How can a binder grip a surface where aromatic side chains, charged groups and exposed backbone lie side by side? This site on a putative adenylate kinase from Archaea combines all three across its strands, helices and loops. Covering nonpolar groups is generally favorable, but polar groups stripped of water need new partners.

The target's sequence is: MIIVFTGTPGTGKTTVARSYAKKNKWKYVDVNVVIDKHELVEKYDVARDTFVVNEKKLGKVLVDLIKKNENLVIDSHMAHYVPKKYVDVVFVTKCDLRMLKKRLEYRKYKTKKVRENMDAEIFDICLNEAMELGHKVVVLDTTHDSLRKLLKIVEDAIGKNK

The binder is a nanobody (VHH), which starts as: QVQLQESGGGLVQPGGSLRLSCAASGLTSRILAMGWFRQAPGKEREFVAMIIWSNGNTDYADSVKGRFTISRDNGKNTVYLQMDSLKPEDTAVYYCAAALRDRALSGGHSPFTSWGQGTQVTVSS

In silico complex, binder last:
């Protein structure tokens, strides 16, 4: 079982992903750690103000991890980093904008960056990417649902609670 | 934390040259990339050049390509901006910036999160 967690920074994706992996003794992979460890940053895209990752090499490293593990939790802010054919379910964390704002301010994000992340959440950037890639997508409401309930939703979606 | 200190700004005539330096200190092992941005009076801050630490790859704004060269000192945590064929429109405060491994890939914000205090470059007759 290969599951991916994605979501706007501050919506709780890493908390849920790490908690699920720990509870079930599944391997947890943070894609940003993989990118850093394998030095996969290639270029800077000036217009988008973002670094460009060597996606071919990243895909190869992730496929090797998938093949070595029966069960894997992948934490990725970009759903397309993980080859679709290996992914069973994508979970997208969301929270309401007022709570997102408070979480980002607590993390000491500057006002302009808080607004940018709130805009990304308003436009459903992470959700739309996962759906456009054709994944099976499940939304996790981190505003109203407890961690225990969120983990139960994950288990139900993958059919483990039978 | 990473601290950045620029030097080398000044007054120069059109067609002249300057070399800016930026020294990084603190937790410099966390640097992914370093670069230069500039801000003219009344304008938005804009990208000039950057260099990726691990592979030496560089990128430039179209307005400076062929005139500016970014480089780094392998033995020091220092980047340089060689500015040749300077024009009045290059007049700005130049800021050194760093992208750090732990913040640069998170998305939803600019990857450059550490900034120097800036150095003035004035190109005038």
């Amino acid at each position: 079982m290969i599951i991916v967690f994605t979501g706007t920074p501050g919506t709780g994706k890493t908390t849920v992903a790490r908690s699920y992996a720990k509870k079930n003794k599944w391997k947890y992979v943070d894609v940003n750690v993989v990118i850093d460890k394998h030095e996969l940053v290639e270029k800077y895209d000036v217009a988008r103000d973002t670094f460009v990752v060597n996606e071919k090499k990243l895909g190869k490293v992730l496929v090797d991890l998938i093949k070595k593990n029966e069960n894997l939790v992948i934490d990725s802010h970009m759903a397309h980093y993980v080859p679709k054919k290996y992914v069973d379910v994508v979970f997208v964390t969301k929270c309401d904008l007022r709570m997102l704002k408070k979480r980002l301010e607590y993390r000491k994000y500057k006002t302009k960056k808080v607004r940018e992340n709130m805009d990304a959440e308003i436009f459903d950037i992470c959700l739309n990417e996962a759906m456009e890639l054709g994944h099976k997508v499940v939304v996790l409401d981190t505003t109203h649902d407890s961690l225990r309930k969120l983990l139960k939703i994950v288990e139900d979606a993958i059919g483990k609670n039978k | 934390q990473v601290q950045l200190q620029e030097s080398g700004g000044g007054l120069v005539q059109p067609g002249g040259s300057l070399r800016l330096s930026c020294a990084a200190s603190g937790l410099t092992s966390r640097i992914l990339a370093m670069g230069w941005f500039r801000q003219a009076p009344g304008k938005e801050r804009e990208f000039v050049a950057m260099i990726i630490w691990s592979n030496g790859n560089t990128d430039y704004a179209d307005s400076v390509k062929g005139r500016f060269t970014i480089s780094r000192d392998n033995g020091k945590n220092t980047v340089y901006l060689q500015m040749d064929s300077l024009k009045p429109e290059d007049t700005a405060v130049y800021y050194c910036a760093a992208a750090l491994r732990d913040r640069a890939l998170s998305g939803g914000h600019s990857p450059f999160t550490s900034w120097g205090q800036g150095t003035q470059v004035t190109v005038s007759s």

All structures and binding effects described here are computed, and none has been measured. Residues are numbered sequentially along each chain, without an antibody numbering scheme. Each variant is compared with the parent sequence, the best design so far, and its substitutions are carried forward only if predicted binding improves.

At the start, the binder's CDR2 loop lies along target residues Glu39 to Tyr44. Its CDR3 loop reaches from target Phe51 toward Asn32, Asp36 and Tyr109.

What happens with Leu32Phe + Ala99Val? Predicted binding is reduced. These binder positions, in CDR1 and CDR3, both rest against target Phe51 before and after, and position 32 also keeps its contact with target Val41. However, binder Phe112 loses Phe51, and binder Ile52 loses target Glu42. The added bulk may crowd an already filled patch, though neither substitution is tested alone.

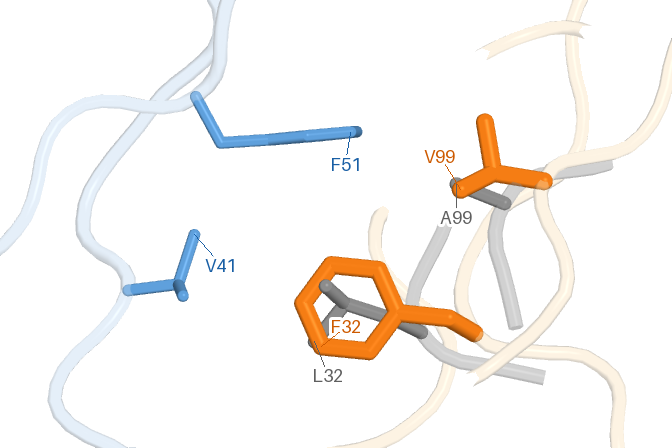
Leu32Phe + Ala99Val beside target Val41 and Phe51, with old side chains in gray, new ones in orange and target residues in blue. Here and below, any dashes link polar atoms that lie close in one sampled model; the discussion ignores those that don't recur across predictions.

What does His109Tyr do in CDR3? It leaves predicted binding essentially unchanged. Either ring lies against the target's own Tyr109, so the exchange seems to trade one aromatic contact for a similar one.

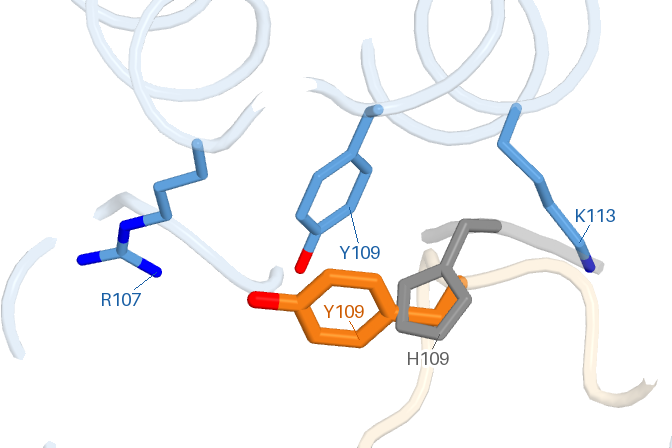
His109Tyr near target Arg107, Tyr109 and Lys113, with the old binder overlaid on the new pose.

How does His109Leu + Phe112Tyr fare? This CDR3 pair reduces predicted binding. Leucine preserves the contact with target Tyr109. Binder Phe112 touches both Tyr44 and Phe51 of the target, whereas its replacement touches only Tyr44. The extra hydroxyl may suit this aromatic cluster poorly, although the leucine could also contribute.

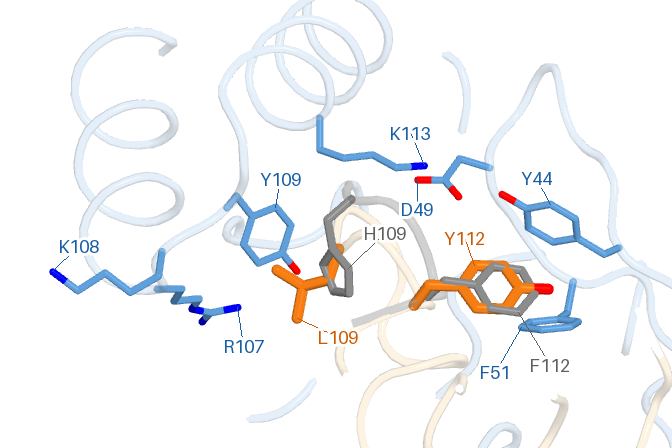
His109Leu + Phe112Tyr near target Tyr44, Phe51 and Tyr109, with the old binder overlaid on the new pose.

What follows from Ser106Gly? Predicted binding stays about the same. This CDR3 position only grazes target Pro9, Asn32 and His77 with either residue, suggesting that the serine hydroxyl does little at the interface.

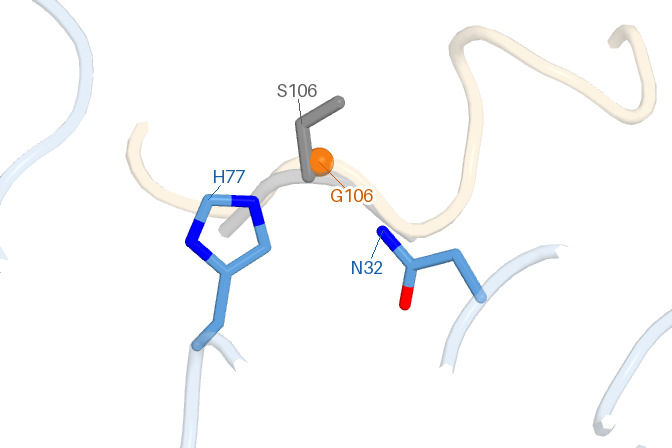
Ser106Gly beside target Asn32 and His77.

What is the effect of Ser54Tyr + Gly107Glu? Predicted binding is improved, and this variant becomes the parent sequence. In CDR2, Ser54 simply rests against target Glu39. Tyrosine keeps that contact, extends onto target Val41 and hydrogen-bonds to the backbone of Leu40 and Val41. A ring tipped with a hydroxyl plausibly suits this mixture of nonpolar surface and exposed backbone.

In CDR3, Glu107 settles against target Pro9, which glycine only brushes. Binder Arg101 also gains a salt bridge to target Glu39 and a hydrogen bond to the Asp36 backbone. This comparison alone cannot divide the credit between the substitutions.

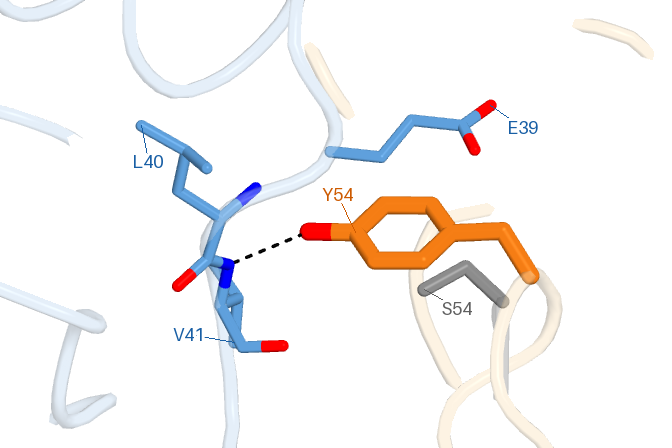
Ser54Tyr beside target Glu39, Leu40 and Val41.

What comes of Phe112Val? Predicted binding is greatly reduced. The parent's phenylalanine spans target Tyr44 and Phe51, but the variant cannot be placed reliably on the target, so its contacts are unknown. Valine is probably too short to bridge the two rings.

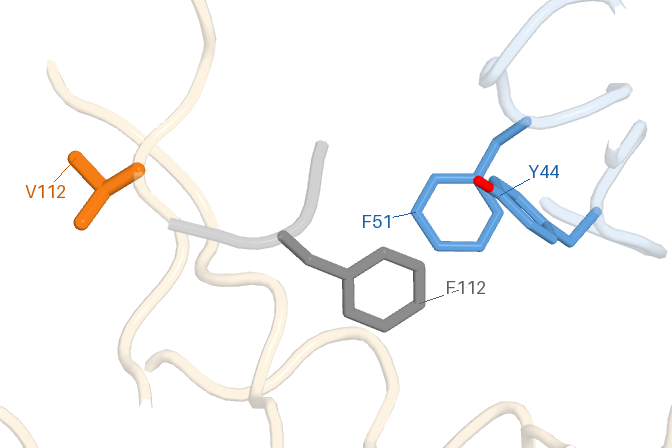
Phe112Val near target Tyr44 and Phe51, with the variant overlaid on the earlier design's pose.

How does the design respond to Pro111Gln? There is no clear change in predicted binding. Glutamine retains this CDR3 position's contacts with target Asp49 and Phe51, adds Tyr44, and bonds to Asp49 through its backbone. Meanwhile, binder Ser110 loses its hydrogen bond to Asp49, so gains and losses may cancel.

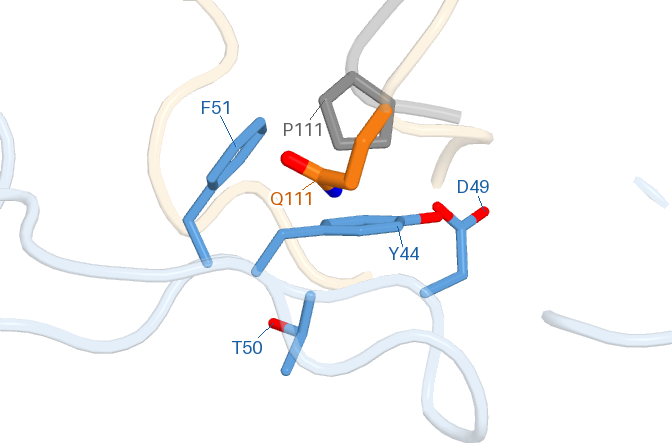
Pro111Gln among target Tyr44, Asp49, Thr50 and Phe51.

What about Arg101Gly in CDR3? Predicted binding holds steady. Arginine forms salt bridges with target Asp36 and Glu39, while glycine scarcely reaches Asp36. Binder Arg30 now pairs with Glu39, which may compensate, even though binder Asp102 comes close to the like-charged target Asp30.

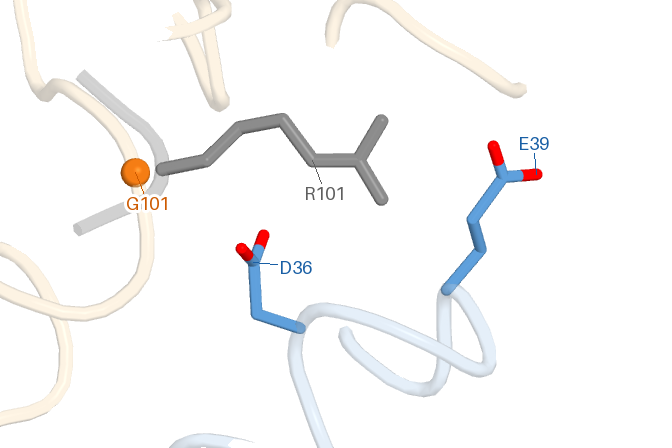
Arg101Gly beside target Asp36 and Glu39.

Where does Tyr54Lys + Ser110Tyr lead? It sharply reduces predicted binding. Lysine still touches target Glu39 but lacks tyrosine's bonds to the Leu40 and Val41 backbone. In CDR3, position 110 exchanges its hydrogen bond to target Asp49 for bonds to Asn32 and Thr50 and contact with Phe51.

The binder shifts, and its Asn55 and Asn57 also lose their bonds to the target backbone. The new contacts apparently cannot repay a loosened CDR2, though either substitution could be responsible.

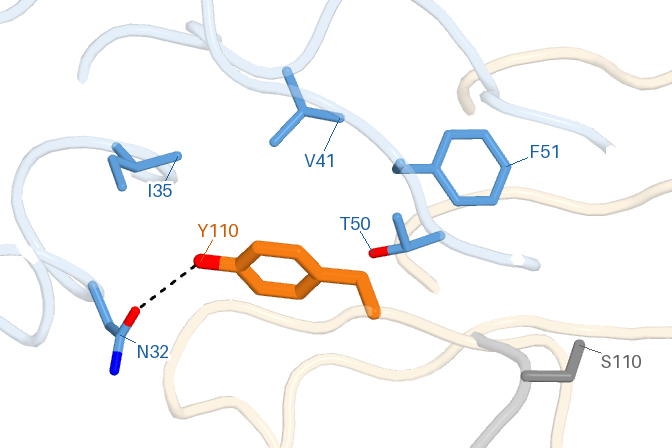
Ser110Tyr near target Asn32, Thr50 and Phe51, with the old binder overlaid on the new pose.

What happens when CDR2 receives Ile52Tyr + Tyr54Phe? Predicted binding is greatly reduced. Ile52 lies along target Val41, Glu42 and Lys43, whereas the larger tyrosine meets Lys43, Tyr44 and Phe51 and bonds to the Tyr44 backbone. Phe54, lacking a hydroxyl, loses the bonds to target Leu40 and Val41 and makes only glancing contact.

Binder Asn55, Asn57 and Asp59 all lose their bonds to the target backbone too. Bulk at position 52, the missing hydroxyl or both may disrupt this network.

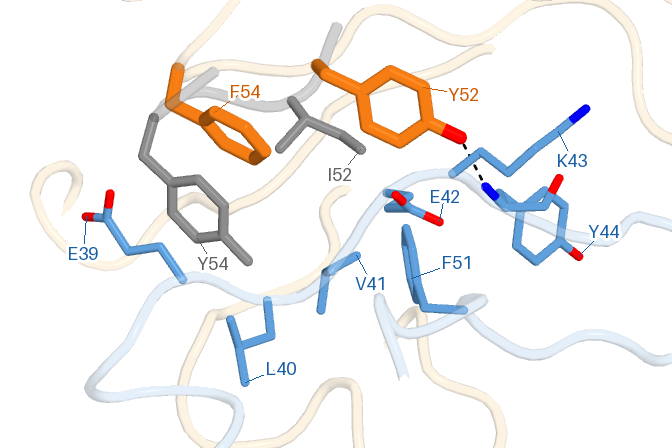
Ile52Tyr + Tyr54Phe beside target residues Glu39 to Tyr44 and Phe51.

How does Ser110Leu compare with its parent sequence? Predicted binding is about the same. Leucine cannot make serine's hydrogen bond to target Asp49 and only skims Asp49 and the target's Lys110. That bond may be dispensable, or its loss may be offset by new contacts, including a salt bridge from binder Glu107 to target Lys13.

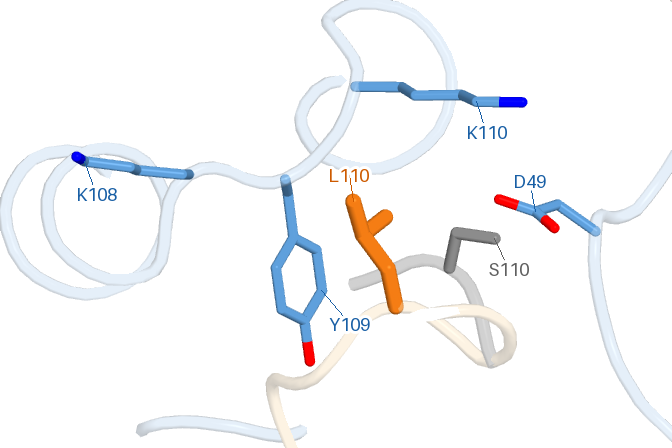
Ser110Leu near target Asp49 and Lys110, with the old binder overlaid on the new pose.

What results from Tyr54Gln + Ser110Lys? The pair reduces predicted binding. Glutamine touches target Glu39 without bonding to the Leu40 and Val41 backbone, and binder Arg101 loses its salt bridge to Glu39. The new lysine does not pair with target Asp49, despite its opposite charge, and merely brushes Lys108. Since position 110 tolerates leucine, losing Tyr54 is the likelier cause, but a cost from lysine is not excluded.

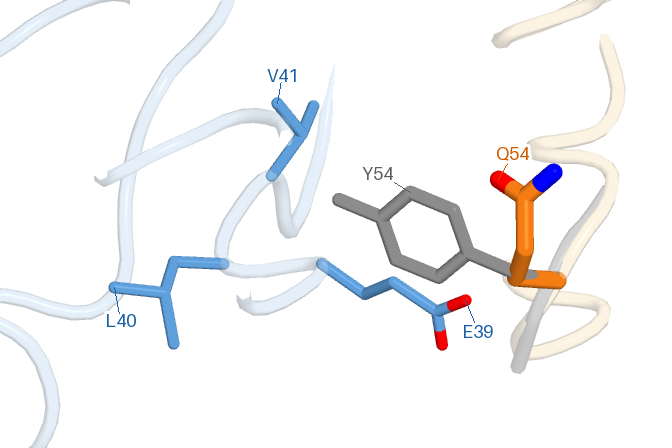
Tyr54Gln beside target Glu39, Leu40 and Val41.

What does His109Tyr do in the current parent sequence? Predicted binding is again effectively unchanged. Here histidine makes only slight contact with target Lys113, while tyrosine lies against target Tyr109 and bonds to the Arg107 backbone. Binder Gly108 loses a backbone hydrogen bond to target Lys110, but the contacts do not clearly explain the lack of gain.

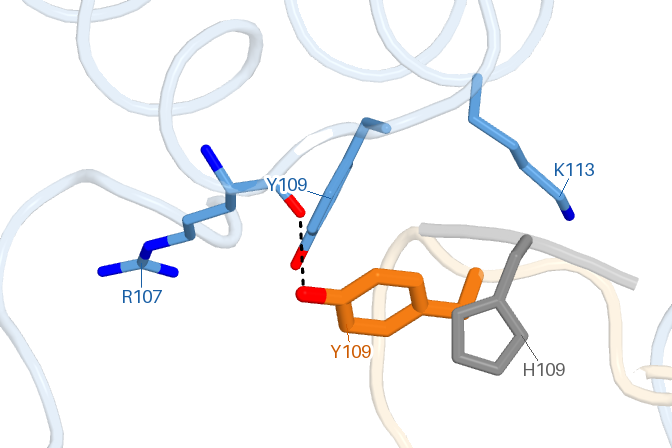
His109Tyr beside target Arg107, Tyr109 and Lys113.

And Glu107Gly, which restores the starting residue? Predicted binding hardly moves, so Glu107 stays in the parent sequence. Glycine gives up the contact with target Pro9 and bonds through its backbone to target Tyr109. This variant differs from the start only by Ser54Tyr, which points to that tyrosine as the main source of the earlier improvement.

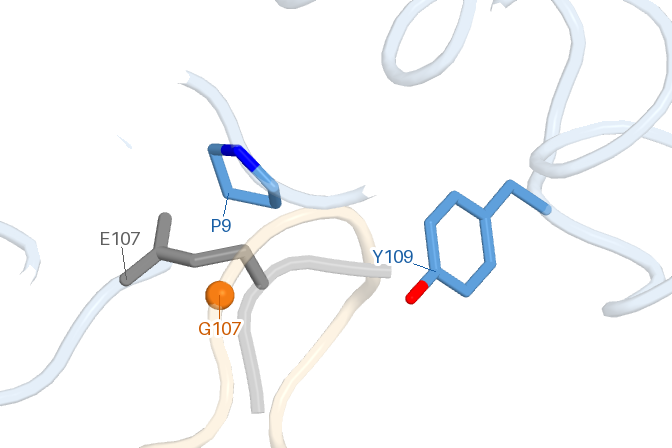
Glu107Gly beside target Pro9 and Tyr109.

How does Arg101Leu + Pro111Leu turn out? Predicted binding is strongly reduced. Leu101 touches target Asp36 but cannot form arginine's salt bridges. Leu111 adds target Tyr44 and Thr50 to proline's contacts, while binder Phe112 loses target Phe51 and binder Ser110 loses its bond to Asp49.

Each position tolerates a different substitution alone, so neither original residue appears indispensable. A branched leucine may intrude on the aromatic cluster, or the two changes may be costly together.

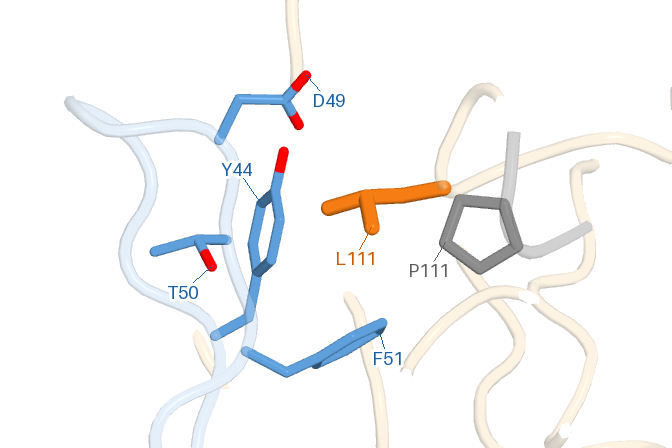
Pro111Leu among target Tyr44, Asp49, Thr50 and Phe51.

What is the outcome of His109Arg? It improves predicted binding and joins the parent sequence. In place of histidine's faint contact with target Lys113, arginine lies against target Tyr109 and bonds to the Arg107 backbone. Binder Glu107 also gains a salt bridge to target Lys13, a hydrogen bond to Asn32 and contact with His77.

Tyrosine at position 109 makes the same direct contacts without benefit, so these alone are not the explanation. Arginine's charged, flexible side chain may bond more favorably to the backbone carbonyl, or let the neighboring loop settle better.

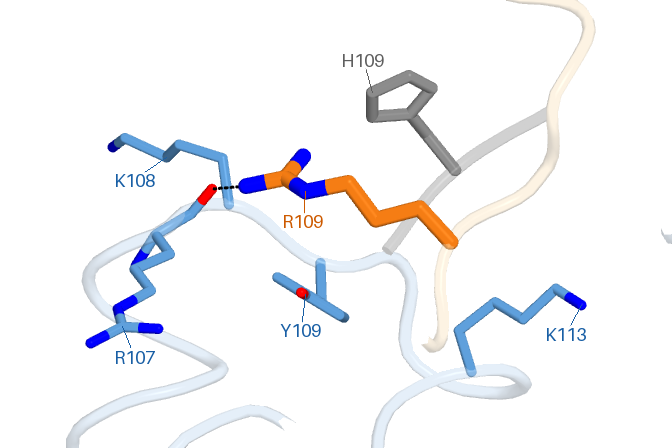
His109Arg beside target Arg107, Lys108, Tyr109 and Lys113.

What happens with Asp102Leu? Predicted binding is improved, and the substitution is kept. This CDR3 aspartate has no consistent target contact, whereas leucine nestles against Val33 and Asp36 on a target helix. The gain plausibly comes from covering nonpolar surface, removing a negative charge near acidic target residues, or both.

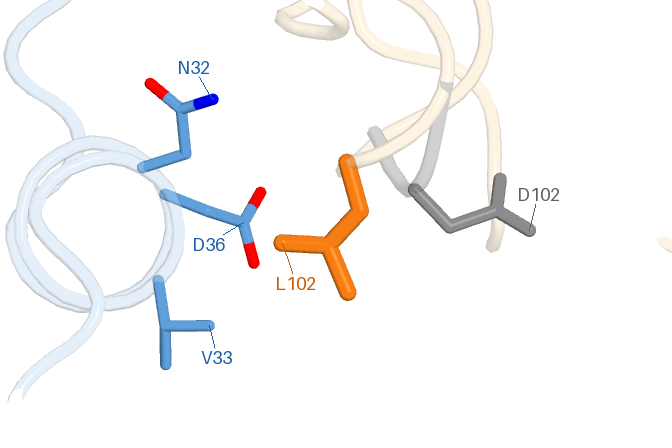
Asp102Leu beside target Asn32, Val33 and Asp36.

Which design is best overall? It carries Ser54Tyr + Asp102Leu + Gly107Glu + His109Arg. Its predicted binding is greatly improved over the start, and its interface is modelled with confidence.

Its sequence is: QVQLQESGGGLVQPGGSLRLSCAASGLTSRILAMGWFRQAPGKEREFVAMIIWYNGNTDYADSVKGRFTISRDNGKNTVYLQMDSLKPEDTAVYYCAAALRLRALSEGRSPFTSWGQGTQVTVSS

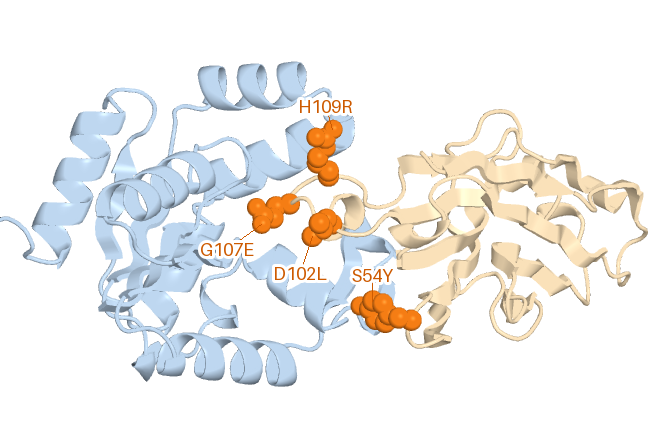
The whole final complex, with the target in pale blue, the binder in pale orange and side chains that differ from the start as orange spheres.

What, then, does this target want from a binder? The predictions favor a closely fitted nonpolar cluster around target Tyr44 and Phe51, with binder Phe112 touching both. They also favor CDR2 hydrogen bonds to the target backbone from Glu39 to Tyr44, supplied by Tyr54, Asn55, Asn57 and Asp59. Around this core, they favor leucine at binder position 102 against target Val33, and arginine at 109 reaching the target's Arg107 backbone.

Binder positions 101, 106, 107, 110 and 111 each tolerate the single substitution tried. The predictions argue against shrinking Phe112, and against combinations that replace Tyr54 or add bulk around target Phe51. New contacts are a poor trade when they displace the aromatic cluster or the CDR2 hydrogen bonds.